Student: The target is PTS sugar transporter subunit IIA from Leptotrichiaceae. Every structure and binding effect here comes from computation, and none has been measured.

Target sequence: MKKITDYLKVETVNLNLEAKDKKAVLKELFEQLQNSSEITDKSKCYEDLLEREKLGSTGIGEGFAIPHAKSDFVKELIMTVGISKNPIEYDAVDGKPVNIFFMFLSPNELSQEYLILLAKISRFIREPNFKSELLSAKSKEEIAEILLSKEED

Starting minibinder: GESESKIEFLREQFAEAMEELKEIMAEVAEDSEDDEDTEEDIRILAHIIKMLRIDLMQDIKRLKNQ

Predicted starting complex, target first:
């Protein structure tokens, strides 16, 4: 079974998101992944991301969001992470701004991996130090190490 | 047909995800002493369930329109 870190494009991780609002952060996050070899049409994949967010906010509370889409224009499940030290207004379910983003792009045919990934992220968010560890990370590689450590528990 | 087989597969994946989330919610209820952190965890999990339902409905709609 693949680990969450197997989907993470570590080189794309952004510890200093600059976006100030929901539209800008979705664009900034997508731009982190858009040149990945798994994406076959950047424009259409980005449209799928925007359309999914319109159906219901992916801001899940306590400073976290999980923007995501299923698309015919991505060949494999891929993930990136974005962190903003300044909270971003994201229309999260609890009305609070967001600092930490897990963005996923998945093919339509492999939804099981996507569902398992979301379940793992929801478990990590419950860990008392998870948010502070991510906010304190000093490198892209440290983000991957934190996620790997939580999955081994 | 192929679309019906894909819809059945998606329903099975959804059922598996719901069982995983159900286990997580049970662990939250057992590990917590009914404090504010427990309530927040339940709200987060409830929203994730809502998102998964939205994703499933989008998938079914896509397959029916093929």
């Amino acid at each position: 079974m693949k680990k969450i870190t197997d989907y993470l494009k570590v080189e794309t991780v952004n510890l200093n998101l600059e976006a100030k609002d929901k539209k800008a952060v979705l664009k900034e996050l997508f731009e982190q992944l858009q040149n990945s070899s798994e994406i076959t049409d950047k424009s259409k994949c980005y449209e799928d991301l925007l359309e999914r967010e319109k159906l219901g906010s992916t801001g899940i509370g306590e400073g976290f969001a999980i923007p995501h889409a299923k698309s015919d224009f991505v060949k494999e499940l891929i993930m990136t992470v974005g962190i903003s030290k300044n909270p971003i207004e994201y229309d999260a379910v609890d009305g609070k701004p967001v600092n930490i983003f897990f963005m996923f792009l998945s093919p339509n045919e492999l939804s099981q991996e996507y569902l398992i990934l979301l379940a793992k992220i929801s478990r990590f968010i419950r860990e008392p130090n998870f948010k502070s560890e991510l906010l304190s990370a000093k490198s892209k590689e440290e983000i991957a190490e934190i996620l790997l450590s939580k999955e081994e528990d | 047909g192929e679309s019906e087989s894909k819809i059945e597969f998606l329903r099975e994946q959804f059922a598996e995800a719901m069982e995983e989330l159900k286990e997580i919610m049970a662990e939250v209820a057992e590990d917590s002493e009914d404090d504010e952190d427990t309530e927040e965890d339940i709200r987060i999990l409830a929203h994730i369930i809502k998102m998964l339902r939205i994703d499933l409905m989008q998938d079914i709609k896509r397959l029916k329109n093929q």

What happens with Asp41Pro in the binder's second helix, where the aspartate forms a salt bridge with target Arg126?

Tutor: Predicted binding is unchanged. Proline only grazes Arg126, so the bridge seems dispensable here. The starting sequence remains the working design.

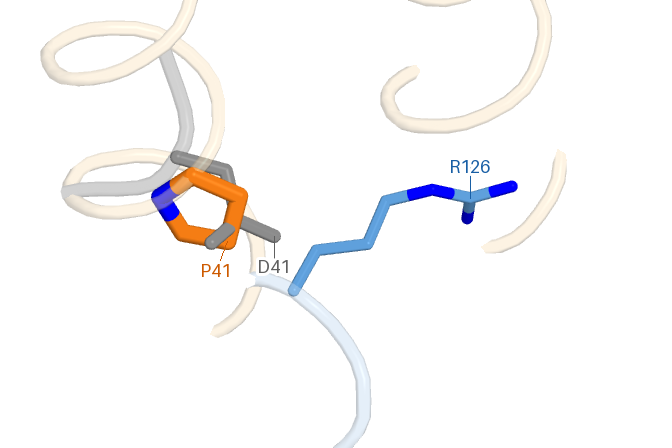
Asp41Pro beside target Arg126, with the old side chain gray, the new one orange and target residues blue. Dashes in these pictures mark polar contacts in a single prediction; the description keeps to bonds found in a majority of the models.

Student: And Asp41Asn, replacing that same charged partner of target Arg126?

Tutor: It is predicted to be tolerated, but is not kept. Asparagine still rests against the arginine, again suggesting that the charge adds little.

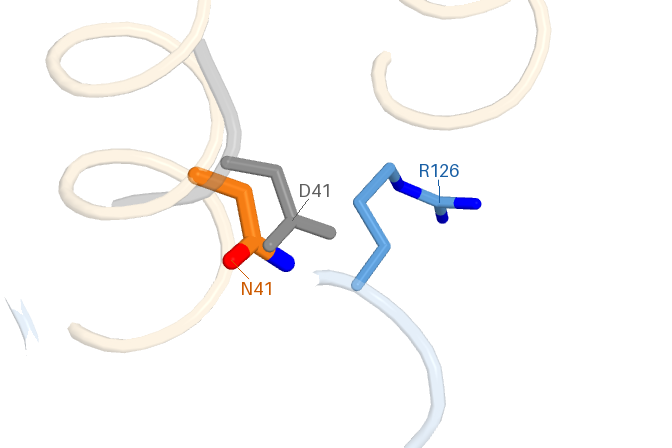
Asp41Asn beside target Arg126.

Student: In the binder's first helix, Glu16 hydrogen-bonds to target Gln112. What does Glu16Ala do?

Tutor: Predicted binding stays level, and Glu16 remains. Alanine hardly reaches Gln112; perhaps water satisfies these polar groups about as well as they satisfy each other.

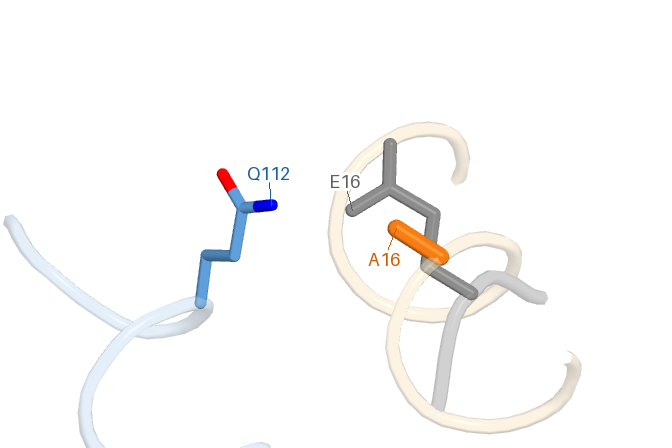
Glu16Ala beside target Gln112.

Student: What about Asp37Gln, Glu40Ile and Met51Asn together? Asp37 has no lasting target contact, Glu40 lies against target Glu62, and Met51 touches target Thr58, Ile60, Ile66 and His68.

Tutor: Predicted binding is improved, and this becomes the working design. Gln37 stays out of contact, while Ile40 meets Glu62 without a like charge. Asn51 leaves Ile60 but hydrogen-bonds to target Arg52. Relieved repulsion and the new bond could both help, though neither is isolated.

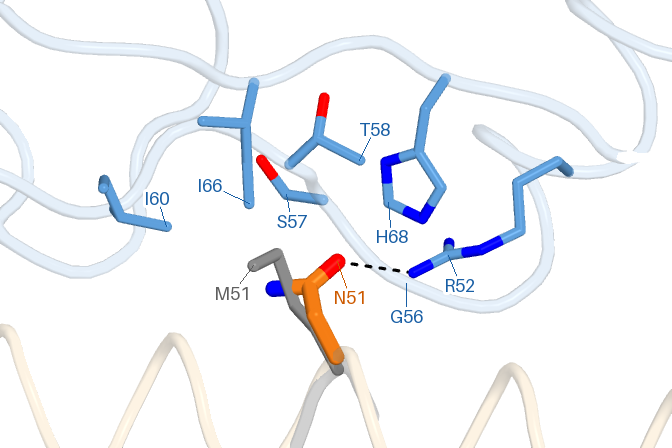
Met51Asn among target residues including Arg52, Thr58, Ile66 and His68.

Student: Binder Asp55 forms a salt bridge with target Arg52 and hydrogen bonds with target His68 and Tyr114. How does Asp55His fare?

Tutor: It is predicted to be severely damaging and is discarded. No reliable bound arrangement emerges. A bulkier, mostly neutral ring probably cannot replace a compact carboxylate serving several polar partners.

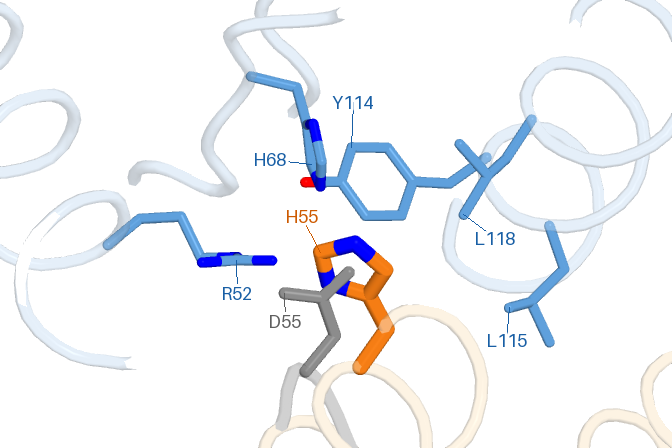
Asp55His near target Arg52, His68 and Tyr114.

Student: And Ile44Leu, where the isoleucine touches target Glu62 and Ile125?

Tutor: Predicted binding is unchanged, so Ile44 stays. Leucine contacts Ile125 and target Gly61, apparently an even trade in this setting.

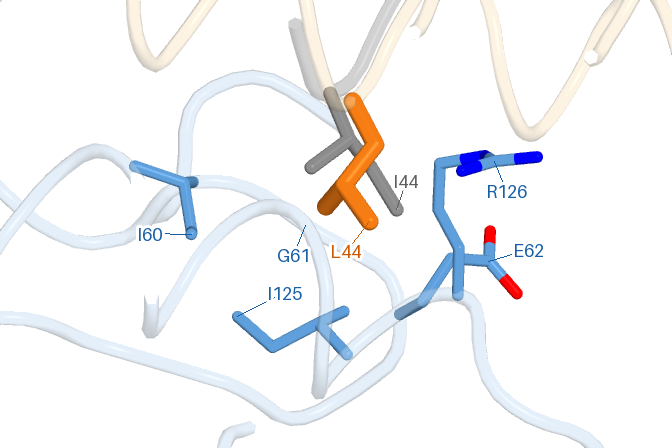
Ile44Leu near target Gly61, Glu62 and Ile125.

Student: What does Asp41Asn do in the current working design, where the aspartate touches target Arg126 without a salt bridge?

Tutor: It is predicted to be tolerated, without being adopted. Asparagine makes the same contact, as its similar shape would suggest.

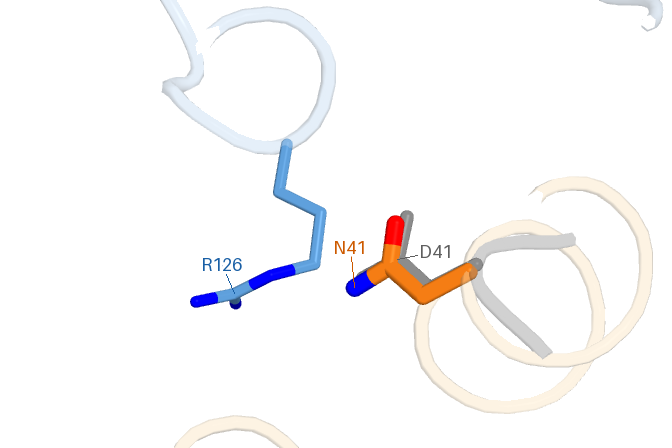
Asp41Asn next to target Arg126.

Student: And Glu4Ala, near the start of the binder's first helix, where the glutamate has no persistent target contact?

Tutor: Predicted binding is unaffected, probably because alanine also lies outside the interface. Glu4 stays.

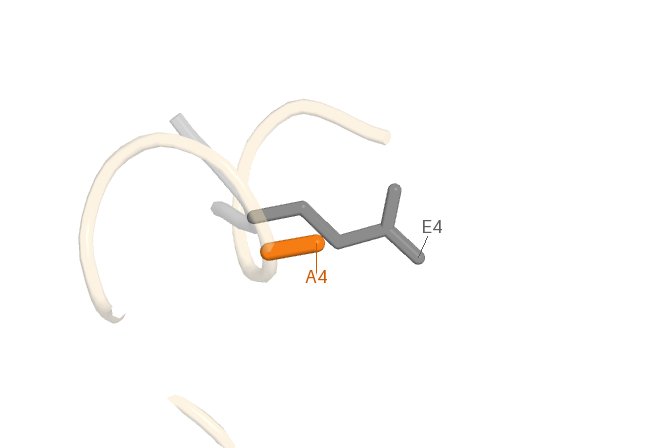
Glu4Ala, with no target residue close enough to draw.

Student: Further along that helix, Leu21 just brushes target Ser122. What comes of Leu21Tyr?

Tutor: The substitution is predicted to be advantageous and joins the working design. Tyrosine lies against target Ala119 and hydrogen-bonds to its backbone. The longer side chain seems to span a gap to the target helix.

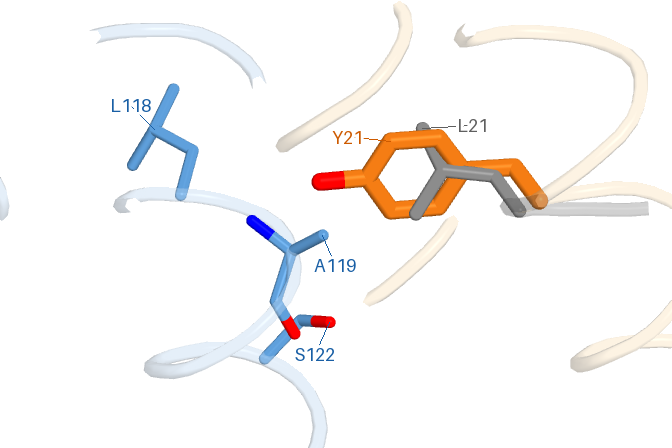
Leu21Tyr near target Leu118, Ala119 and Ser122.

Student: Then what about Tyr21Phe, removing the hydroxyl that bonds to target Ala119?

Tutor: Predicted binding is unchanged, and tyrosine stays. Phenylalanine contacts target Leu118 and Ala119, suggesting that the ring matters more than the hydroxyl. However, binder Glu20 and Glu27 also gain salt bridges to target Arg123, which might compensate.

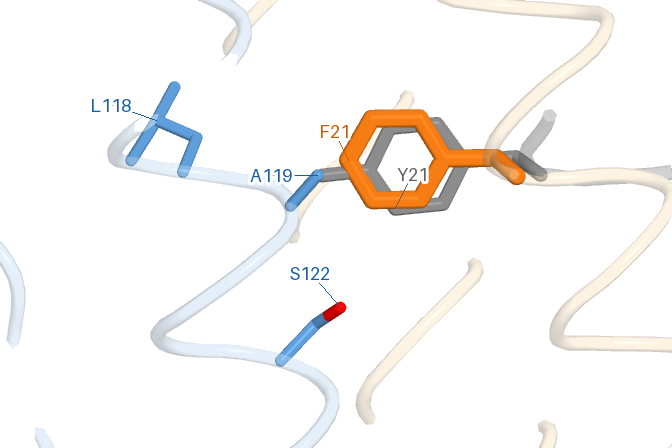
Tyr21Phe near target Leu118, Ala119 and Ser122.

Student: How do Leu45Gln, Leu52Phe and Gln58Asn fare together? Leu45 touches target Arg126, Leu52 sits against target Tyr114, Leu115 and Leu118, and Gln58 meets target Leu55.

Tutor: Predicted binding is reduced, and none is kept. Gln45 scarcely reaches Arg126, Phe52 holds both leucines but loses Tyr114, and Asn58 retains its contact. Poorer nonpolar fit is plausible, but no single substitution can be blamed.

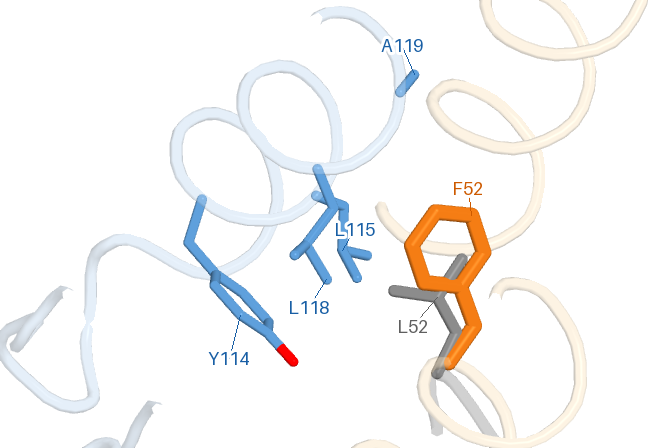
Leu52Phe near target Tyr114, Leu115 and Leu118.

Student: Binder His47 rests against Ile60 and Val93 in the target's loops. What does His47Tyr do?

Tutor: Predicted binding is improved, and Tyr47 enters the working design. It keeps both contacts, adds target Ser57 and Gly59, and hydrogen-bonds to the Ser57 backbone. The larger ring probably covers this loop better, since glycine leaves room for a close approach. Binder Asp41 also regains its bridge to target Arg126.

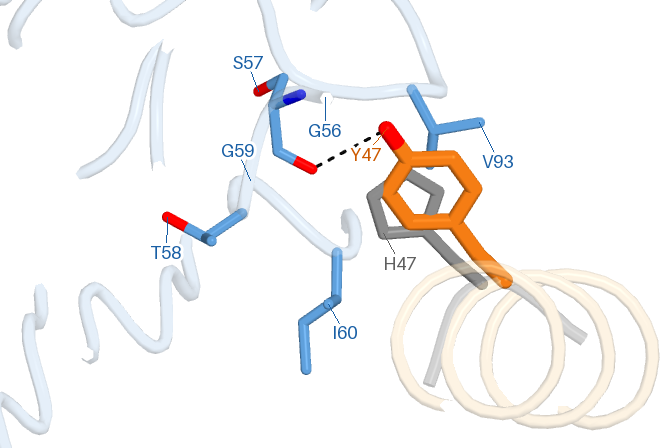
His47Tyr near target Ser57, Gly59, Ile60 and Val93.

Student: And Ile24Glu in the first helix, where the isoleucine only skims target Arg126?

Tutor: It is predicted to be tolerated, and Ile24 stays. Glutamate forms a salt bridge with Arg126, but the attraction may merely repay the cost of displacing water from the charges.

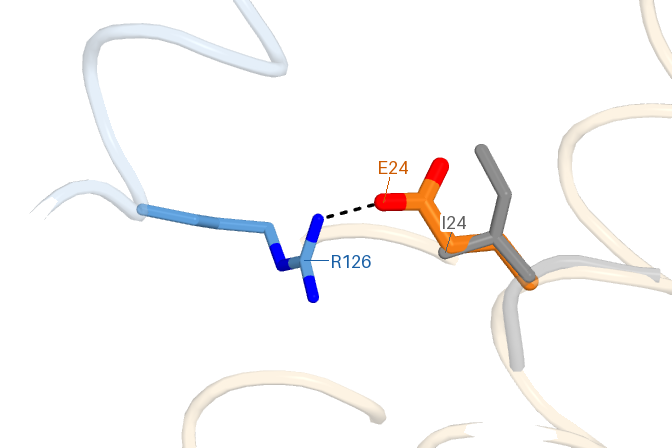
Ile24Glu beside target Arg126.

Student: Suppose Gln13Leu, Ile24Glu and Asp41Asn are combined. Gln13 lightly touches target Ser111, Gln112 and Leu115, Ile24 skims target Arg126, and Asp41 forms a salt bridge with it.

Tutor: Predicted binding is unchanged, so the working design stands. Leu13 settles against all three neighbours, and the Arg126 bridge passes from position 41 to Glu24. Binder Asp55 loses some contact with target Tyr114. Gains and losses may cancel.

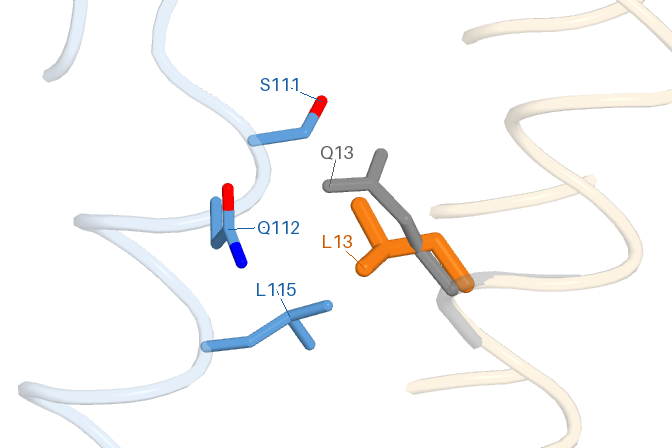
Gln13Leu near target Ser111, Gln112 and Leu115.

Student: What about Arg43Val, Tyr47Trp and Ile54Phe? Arg43 touches target Asp94, Tyr47 bonds to the target's Ser57 backbone and covers nearby loop residues, and Ile54 meets target Arg52 and Leu55.

Tutor: Predicted binding is sharply reduced, and all are dropped. The complex cannot be modelled with confidence. Larger rings might crowd the interface, and valine removes a positive charge near Asp94, but these effects cannot be separated.

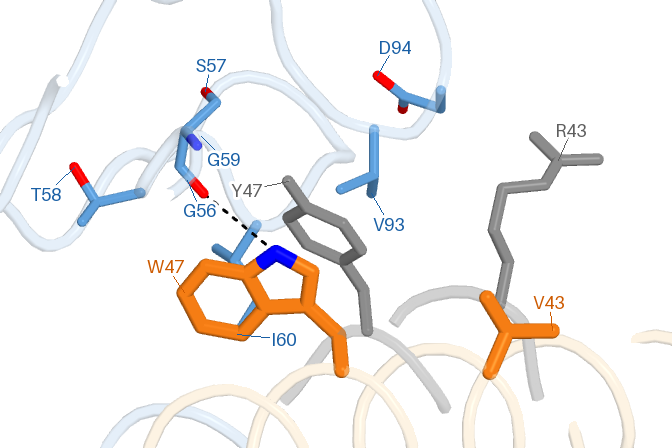
Tyr47Trp and Arg43Val near target Ser57, Ile60, Val93 and Asp94.

Student: How does Ile44Leu fare now that the isoleucine only grazes target Ile60, Glu62 and Ile125?

Tutor: This time it is predicted to be damaging, so Ile44 remains. Leucine contacts Ile125, while binder Phe14 loses target Leu115. The contacts do not clearly explain the result; the effect may depend on the tyrosines introduced since.

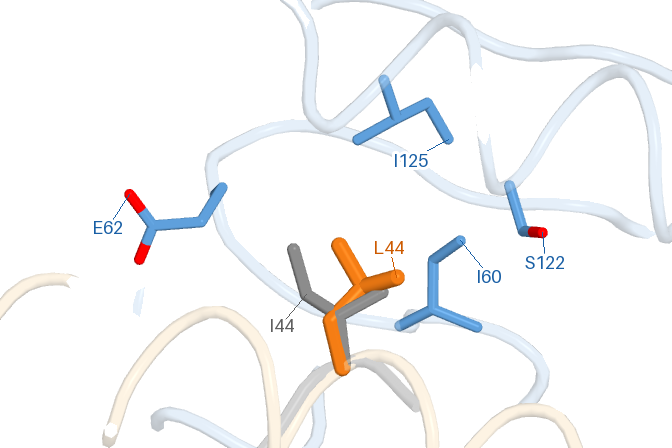
Ile44Leu near target Ile60, Glu62 and Ile125.

Student: And Leu52Thr alone, replacing the leucine against target Tyr114, Leu115 and Leu118?

Tutor: Predicted binding is reduced, and leucine is retained. Threonine hardly reaches the two target leucines and loses Tyr114. It is probably too short and polar for this hydrophobic patch.

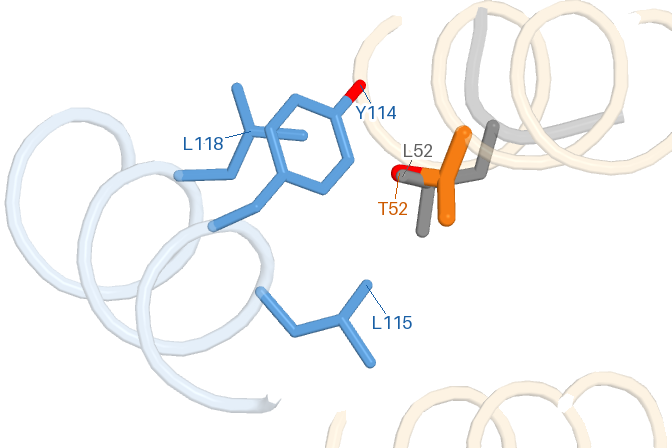
Leu52Thr near target Tyr114, Leu115 and Leu118.

Student: Binder Ile48 lies against target Leu118 and Ser122. What does Ile48Thr do?

Tutor: It is predicted to be damaging and is not adopted. Threonine keeps both contacts and even hydrogen-bonds to Ser122, while binder Asp41 loses its salt bridge. The new bond probably cannot make up for less nonpolar surface beside Leu118.

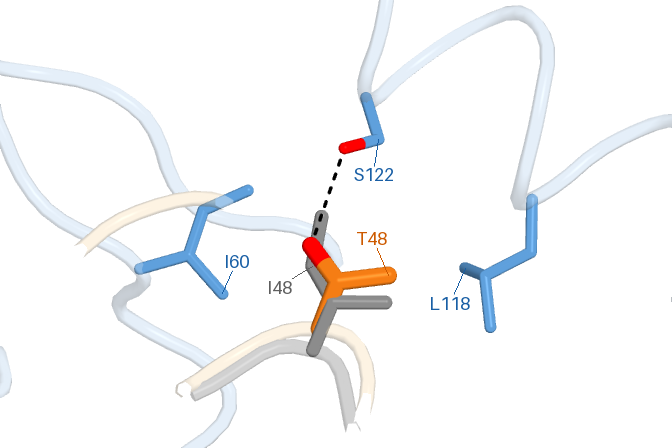
Ile48Thr near target Ile60, Leu118 and Ser122.

Student: Which design is best overall?

Tutor: The one carrying Leu21Tyr, Asp37Gln, Glu40Ile, His47Tyr and Met51Asn. Its predicted binding is greatly improved over the start, and its interface is modelled with confidence.

Final sequence: GESESKIEFLREQFAEAMEEYKEIMAEVAEDSEDDEQTEIDIRILAYIIKNLRIDLMQDIKRLKNQ

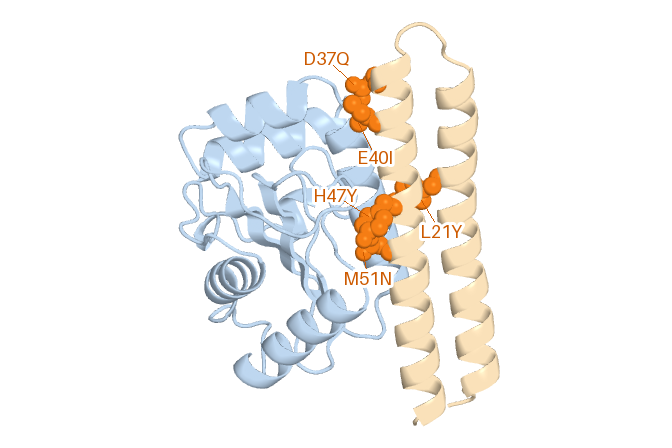
The final complex, with the target pale blue, the binder pale orange and side chains that differ from the start as orange spheres.

Student: So what does this target want from a binder?

Tutor: The predictions favor an interface carried mainly by the second helix. Asp55 supplies a compact negative group for target Arg52, His68 and Tyr114. Ile48 and Leu52 provide nonpolar bulk against the target helix around Leu118. Tyrosine suits position 47, over the target's Ser57 to Ile60 loop, while tyrosine or phenylalanine suits position 21, beside target Ala119.

Uncharged Ile40 near target Glu62 and Asn51 bonding to target Arg52 are favored as part of a group. Binder Asp59 and Arg62 also pair with target Lys70 and Asn108, respectively, though their importance is untested. Positions 4, 16, 24 and 41 look forgiving, and salt bridges to target Arg126 bring no evident gain.

The predictions argue against histidine at 55, threonine at 48 or 52, leucine at 44 in the final background, and combining larger rings at 47 and 54 with valine at 43.